The surface this nanobody covered was a patch of helix and loop on a carrier domain-containing protein from Chloroflexota, with exposed phenylalanines bordered by polar and acidic side chains. Everything said here about binding, structures and outcomes alike, came from computed predictions and was not measured.

Target sequence: MSKLKQNLYKVIAHVFNMDLLDVNSSRGPHDILGWDSLGQLNLILQIENEFNVKFDIEDVFSFFTVDDIYNSLSKKLDIDNDDDDDV

Starting nanobody: QVQLQESGGGLVQAGGSLRLSCAASGSGIRILAAGWYRQAPGKEREFVATIRSSGSTDYADSVKGRFTISRDNAKNTVYLQMNSLKPEDTAVYYCAVYVLNLSVGGYWTLYWGQGTQVTVSS

Predicted complex (target, then binder):
């Protein structure tokens, strides 16, 4: 798992008060308690702070799963999964 | 409460076409953005296509040029036109929709459909 993905999952686990091991790419607002509109706005703010990025409204409404957030974050940081090949 | 009705799945031979529909029902609602995802047996759910409030679209590399996402705002319905289908497109397809409730000051909610089976035989 890339360092970016690990750090993103930690933020998600913290925001929603859940076990880090229960965060995976397919989870999202449909199956995580507390991930409503307010939870999503709070999550977005925490991700922006942690990674020093900004999301616009089009980004927010593209987040259907955790994987969608990860891919959006990767693009904003201009990171192509090099961390998966950790040497 | 908003309900999503998916339709248009089924069995089709390779090279064929299907059009999936996902209709959102409810009073005083608007679709903000939508996407299609799919899950094959033993695999994780994967992104297929999204359409944003601006009308801009994005697609998984595996479906670019073959699949088209569109929407009809008057019907609160999202479509996935699937052309040149391949056996590897076999999966349960899920629509996902961000819905704005206009009667309560712009609160939004993400809804997922129950899934519709698409099977592509060789």
């Amino acid at each position: 798992m890339s360092k970016l993905k690990q750090n993103l999952y930690k933020v998600i686990a913290h925001v929603f008060n859940m076990d880090l091991l229960d965060v995976n790419s397919s989870r999202g607002p449909h199956d995580i308690l507390g991930w409503d509109s307010l939870g999503q706005l709070n999550l977005i703010l925490q991700i922006e702070n942690e990674f020093n990025v900004k999301f616009d409204i089009e980004d927010v409404f593209s987040f259907f799963t955790v994987d969608d957030i990860y891919n959006s974050l990767s693009k904003k940081l201009d990171i192509d999964n090099d961390d998966d090949d950790d040497v | 409460q908003v309900q999503l009705q998916e339709s248009g799945g089924g069995l089709v031979q390779a090279g064929g076409s299907l059009r999936l529909s996902c209709a959102a029902s409810g009073s005083g609602i608007r679709i903000l953005a939508a996407g299609w995802y799919r899950q094959a047996p033993g695999k994780e759910r994967e992104f297929v296509a999204t359409i944003r409030s601006s009308g801009s679209t994005d697609y998984a590399d595996s479906v670019k040029g073959r699949f088209t996402i569109s929407r009809d705002n008057a019907k609160n319905t999202v479509y996935l036109q699937m052309n040149s289908l391949k056996p590897e497109d076999t999966a349960v397809y899920y629509c996902a929709v961000y819905v704005l409730n206009l009667s309560v000051g712009g609160y939004w909610t993400l809804y997922w459909g129950q899934g519709t089976q698409v099977t592509v035989s060789s």

Numbering runs sequentially along each chain, not by an antibody scheme. At the start, the binder's Leu32 and Ala33 in CDR1 lay against the target's Phe61, and Arg52 and Ser53 in CDR2 met its Glu58. From CDR3, Ala96, Tyr98 and Leu110 gathered around the target's Phe64, joined by framework residues Tyr37 and Trp112, while Trp108 reached the target's Ser37, Leu41 and Phe61. Each trial made one mutation in the running best and was compared with it.

## Trial 1: position 98

Phenylalanine in place of Tyr98, in CDR3, ranked far lower than the starting design. The tyrosine had rested against the target's Gln40, Phe61, Phe63 and Phe64, hydrogen bonding to Gln40 and the Phe63 backbone. The variant could not be placed reliably. Keeping the ring without its hydroxyl may have left those polar groups covered but without a partner.

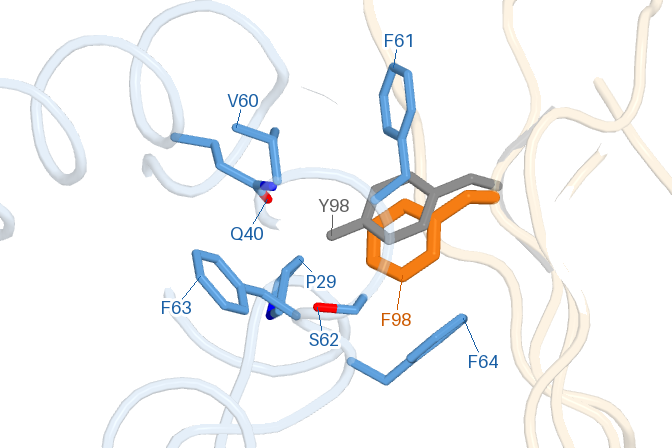
Phenylalanine (orange) in place of Tyr98 (gray), laid onto the earlier pose, with target residues including Gln40, Phe63 and Phe64 in blue. Here and below, any dashes link polar atoms that lie close in one sampled model; the description keeps to bonds found in a majority of the models.

## Trial 2: position 98

Leucine in place of Tyr98 also ranked far lower, with no dependable binding mode. Like phenylalanine, it probably crowded a partly polar site while offering no side-chain hydrogen bond.

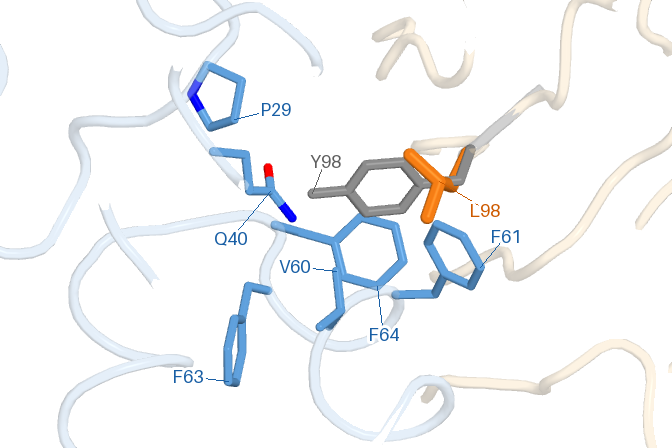
Leucine in place of Tyr98, laid onto the earlier pose near the target's Gln40, Phe61 and Phe64.

## Trial 3: position 96

With tyrosine in place of Ala96, in CDR3, the design ranked lower. The alanine's methyl group had sat against the target's Phe64, and the variant's placement was uncertain. A large ring may not have fitted there.

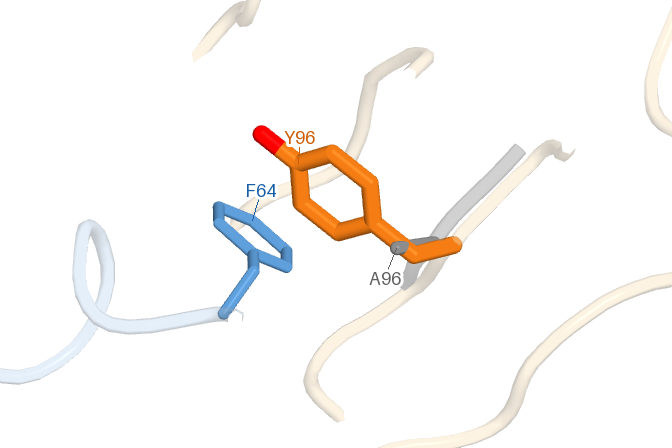
Tyrosine in place of Ala96, laid onto the earlier pose beside the target's Phe64.

## Trial 4: position 96

Histidine in place of Ala96 ranked lower too, again without a trustworthy complex. Its ring is smaller and more polar than tyrosine's, but was presumably still too much for the space beside the target's Phe64.

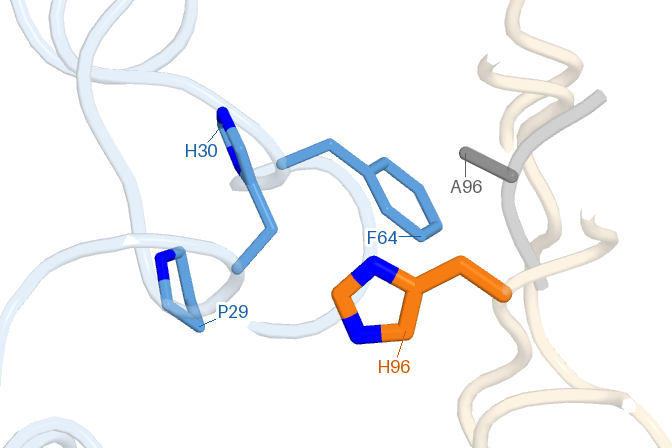
Histidine in place of Ala96, with the target's Pro29, His30 and Phe64.

## Trial 5: position 35

Putting glutamate in place of Gly35, in CDR1, lowered the rank. The glycine had only grazed the target's Phe64, and the variant found no convincing position. Glutamate likely brought unwelcome bulk and charge next to that ring and the target's acidic Asp68.

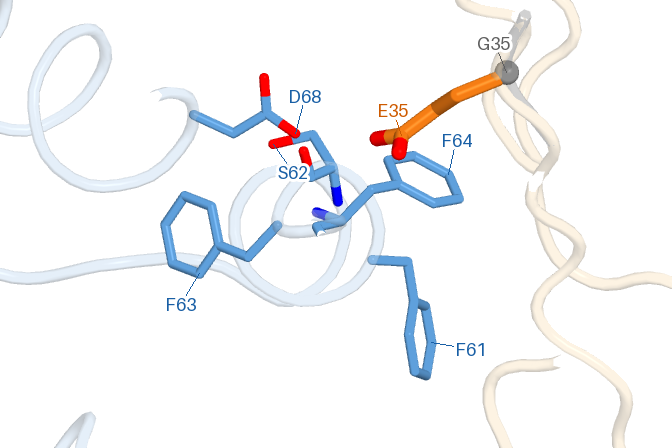
Glutamate in place of Gly35, laid onto the earlier pose near the target's Phe64 and Asp68.

## Trial 6: position 98

Alanine in place of Tyr98 ranked higher and became the running best. Of the tyrosine's contacts, only the one with the target's Phe64 remained, but others appeared elsewhere. The binder's Ala33 touched the target's Ser62, Ser54 hydrogen bonded to the target's Glu58, and Tyr107 met the target's Leu38.

A plausible reading was that a large side chain here needed hydrogen bonds to justify its bulk, which phenylalanine and leucine could not supply. Alanine instead vacated the space and may have let the loops settle differently.

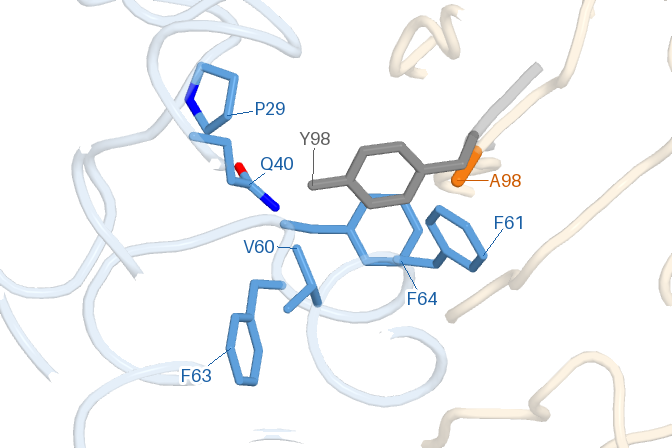
Alanine in place of Tyr98, with the target's Gln40, Phe61, Phe63 and Phe64.

## Trial 7: position 107

Asparagine in place of Tyr107, in CDR3, ranked far lower than the new running best. The tyrosine had leaned on the target's Leu38, and the variant could not be positioned with confidence. A short amide is a poor substitute for a broad ring against leucine.

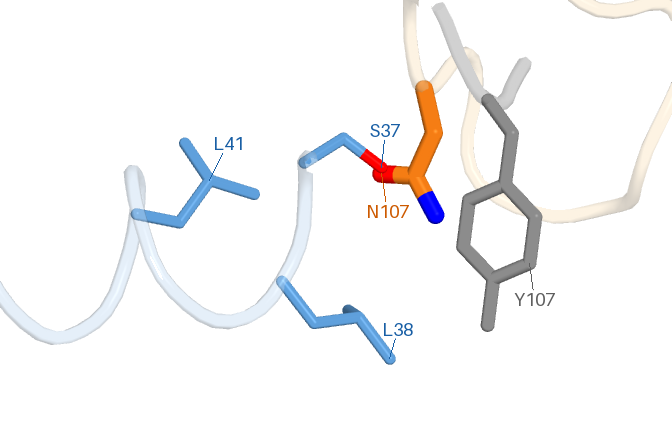
Asparagine in place of Tyr107, laid onto the earlier pose near the target's Ser37, Leu38 and Leu41.

## Trial 8: position 107

With histidine in place of Tyr107, the design came out far lower and its binding mode was unresolved. A ring alone was apparently not enough, perhaps because this one was too small or polar for the target's Leu38.

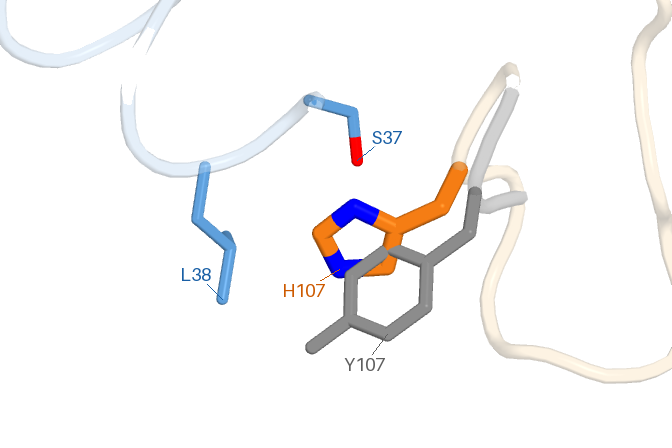
Histidine in place of Tyr107, laid onto the earlier pose beside the target's Ser37 and Leu38.

## Trial 9: position 107

Lysine in place of Tyr107 likewise ranked far lower, with no reliable placement. Its flexible, charged chain probably could not reproduce the flat surface that tyrosine had offered the target's Leu38.

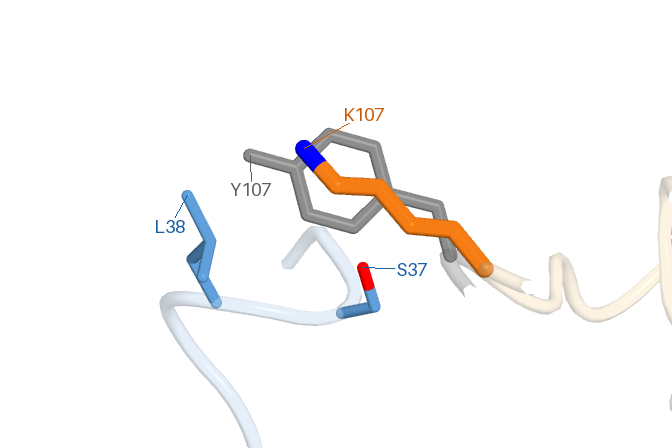
Lysine in place of Tyr107, laid onto the earlier pose beside the target's Ser37 and Leu38.

## Trial 10: position 96

Glutamine in place of Ala96 ranked far lower and gave no credible complex. Even a flexible side chain, with alanine now at binder position 98, did not replace the methyl against the target's Phe64. All three substitutes were larger and more polar than alanine, so either property could have been responsible.

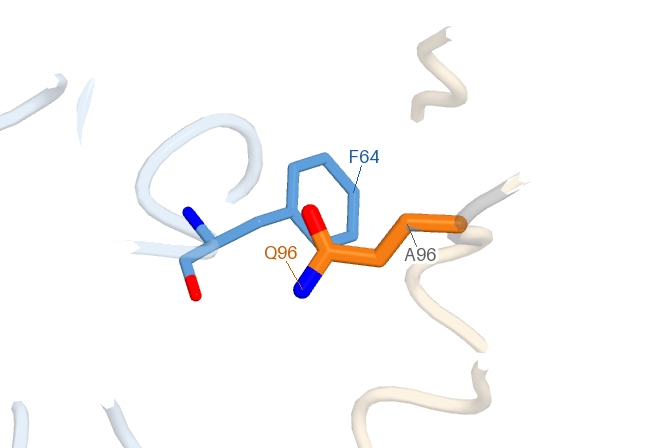
Glutamine in place of Ala96, laid onto the earlier pose beside the target's Phe64.

## Trial 11: position 107

Serine in place of Tyr107 sent the design far lower, its position on the target uncertain. Keeping a hydroxyl did not make up for losing the ring against the target's Leu38. Together, the four substitutions suggested a need for a large aromatic, though that modest contact hardly explained such steep drops.

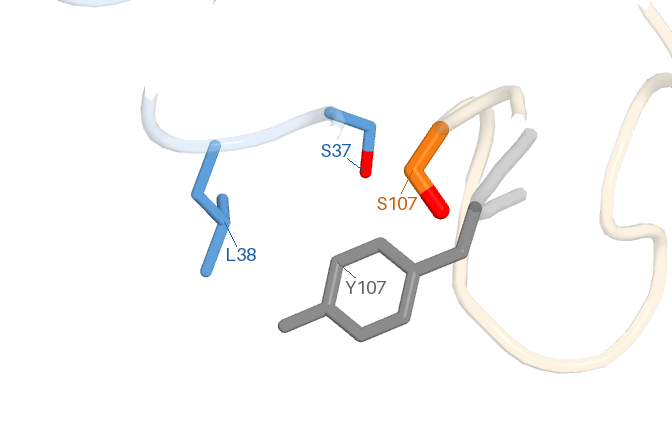
Serine in place of Tyr107, laid onto the earlier pose beside the target's Ser37 and Leu38.

## Trial 12: position 33

Glycine in place of Ala33, in CDR1, ranked far lower. The alanine had nestled against the target's Phe61 and Ser62, whereas the variant had no well-defined placement. Removing the methyl may have both opened a gap and loosened the backbone.

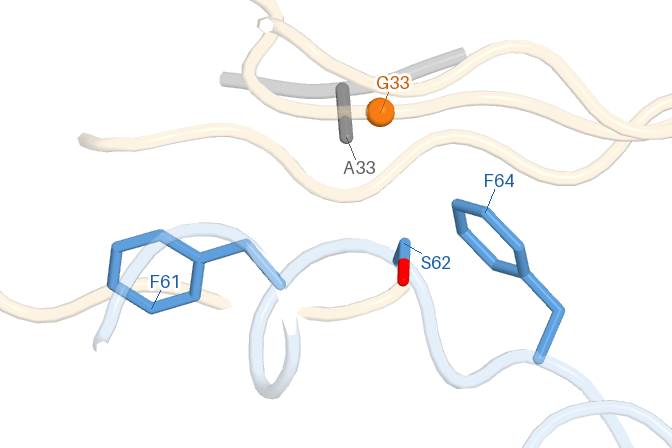
Glycine in place of Ala33, with the target's Phe61, Ser62 and Phe64.

## Trial 13: position 52

With lysine in place of Arg52, in CDR2, the design ranked higher and was carried forward. In the running best, the arginine had lain along the target's Glu58 and formed a salt bridge with its Asp59. Lysine kept both interactions and also touched the target's Ser62. Its slimmer tip may have fitted this acidic edge better while preserving the charge.

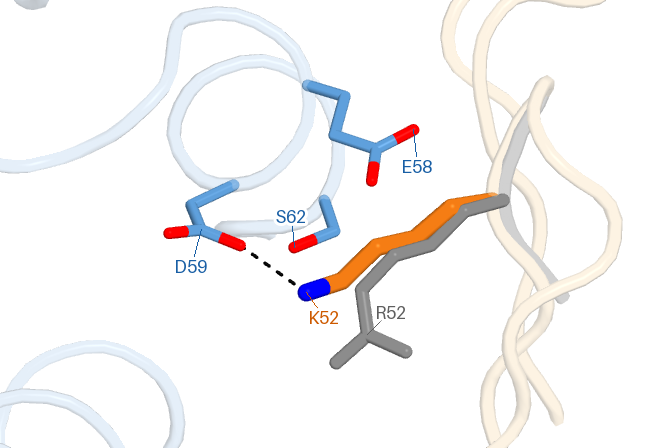
Lysine in place of Arg52, with the target's Glu58, Asp59 and Ser62.

## Trial 14: position 52

Glutamate in place of Lys52 ranked far lower, and no reliable complex emerged. The mutation swapped the salt-bridge partner of the target's Asp59 for a negative charge, which Asp59 and neighboring Glu58 would be expected to repel.

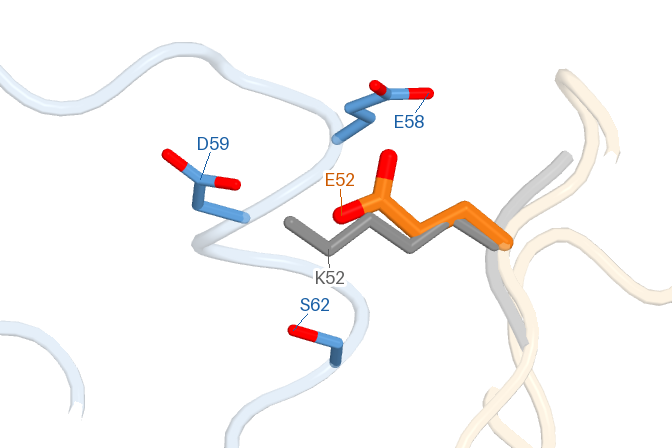
Glutamate in place of Lys52, laid onto the earlier pose near the target's Glu58, Asp59 and Ser62.

## Trial 15: position 110

Tyrosine in place of Leu110, in CDR3, ranked far higher and became the running best. Leucine had touched the target's Pro29 and Phe64. Tyrosine kept those contacts, added the target's Phe61, and hydrogen bonded to Gln40 and the backbone of Val60 and Phe61.

A ring with a polar tip seemed well suited to this mixed site. The binder's original Tyr98 had also bonded to the target's Gln40, so Tyr110 may have used room freed by Ala98, although it was never tried alongside Tyr98.

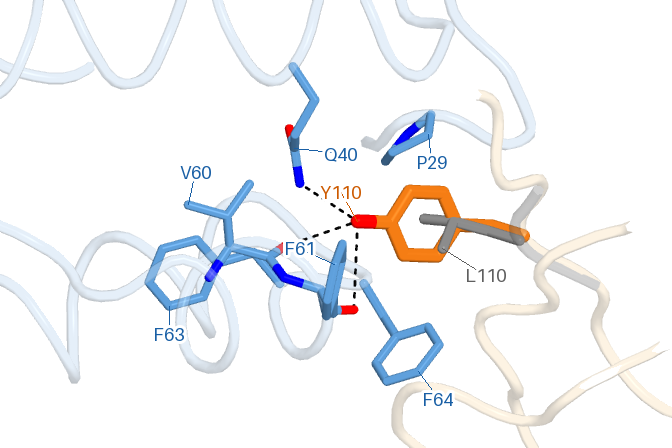
Tyrosine in place of Leu110, with the target's Pro29, Gln40, Val60, Phe61 and Phe64.

## Trial 16: position 35

Glutamate in place of Gly35, now in the updated running best, ranked far lower. It pressed on the target's Phe64 more than glycine had, but its charge sat close to the target's Asp68. The binder's Tyr37 traded its packing against Phe64 and Asp68 for the target's Thr65, and the binder's Glu44 lost its hydrogen bond to the target's Ser25. Repulsion and crowding probably disturbed this framework edge.

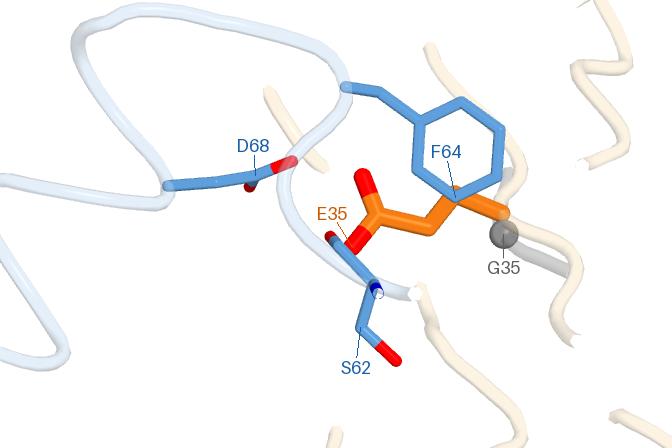
Glutamate in place of Gly35, with the target's Ser62, Phe64 and Asp68.

## Trial 17: position 110

With alanine in place of Tyr110, the rank fell far lower. Only contact with the target's Phe64 survived at this position, and the tyrosine's hydrogen bonds all disappeared. The binder's Ser54 also lost its backbone hydrogen bond to the target's Glu58. With alanine at both 98 and 110, the site was presumably underfilled.

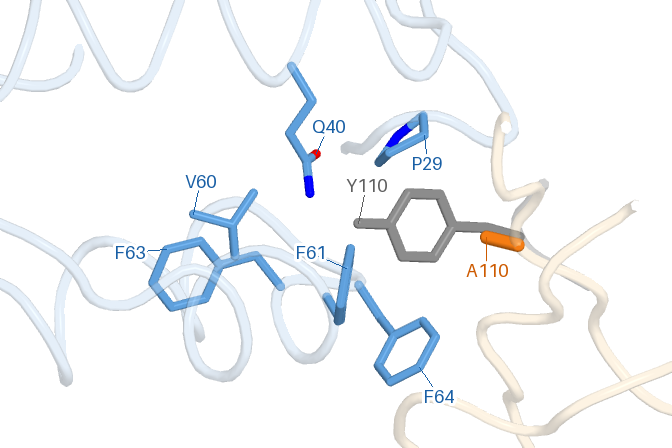
Alanine in place of Tyr110, with the target's Pro29, Gln40, Phe61 and Phe64.

## Trial 18: position 32

Phenylalanine in place of Leu32, in CDR1, ranked lower. Both side chains lay against the target's Phe61, so the ring gained no new partner, and the contacts did not explain the drop.

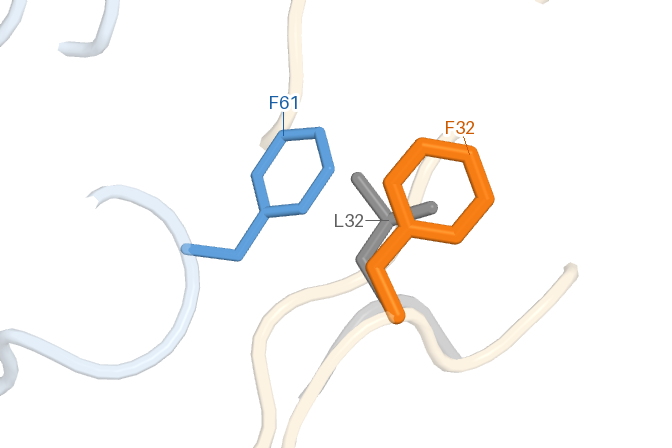
Phenylalanine in place of Leu32, beside the target's Phe61.

## Trial 19: position 32

Serine in place of Leu32 ranked about level with the running best and was not kept. Serine still touched the target's Phe61. The binder's Tyr110 gained contact with the target's Phe63, while Ser54 lost its backbone hydrogen bond to the target's Glu58. Hydrophobic bulk seemed unnecessary here.

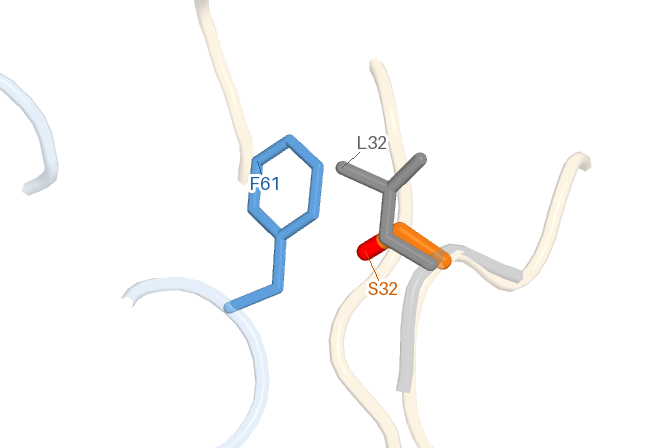
Serine in place of Leu32, beside the target's Phe61.

## The overall best and what the target wanted

The best design came from trial 15 and carried Lys52, Ala98 and Tyr110. It ranked far higher than the start, with a confidently predicted interface.

Final nanobody: QVQLQESGGGLVQAGGSLRLSCAASGSGIRILAAGWYRQAPGKEREFVATIKSSGSTDYADSVKGRFTISRDNAKNTVYLQMNSLKPEDTAVYYCAVAVLNLSVGGYWTYYWGQGTQVTVSS

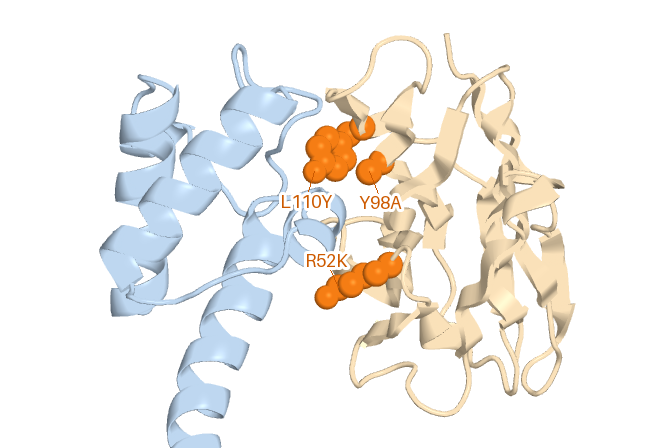
The final complex, with the target pale blue, the binder pale orange and the side chains that differ from the start as orange spheres.

The predictions favored a binder built around the target's Phe61 and Phe64, with small side chains close in: alanine at 33, 96 and 98, and glycine at 35. They favored tyrosine at 110, covering both rings while bonding to the target's Gln40 and nearby backbone, and a positive charge at 52, preferably lysine, facing the target's Glu58 and Asp59. Tyrosine also remained the preferred residue at 107, although its contact with the target's Leu38 was not evident in the final interface. The binder's Tyr37, Glu44, Ser54, Trp108 and Trp112 completed the modelled interface, but were never varied.

The choices the predictions disfavored were acidic residues at 35 or 52, larger polar residues at 96, bulk without a hydrogen-bonding tip at 98, and trimming the side chains at 33, 107 or 110. Position 32 accepted leucine or serine about equally, but took less well to phenylalanine.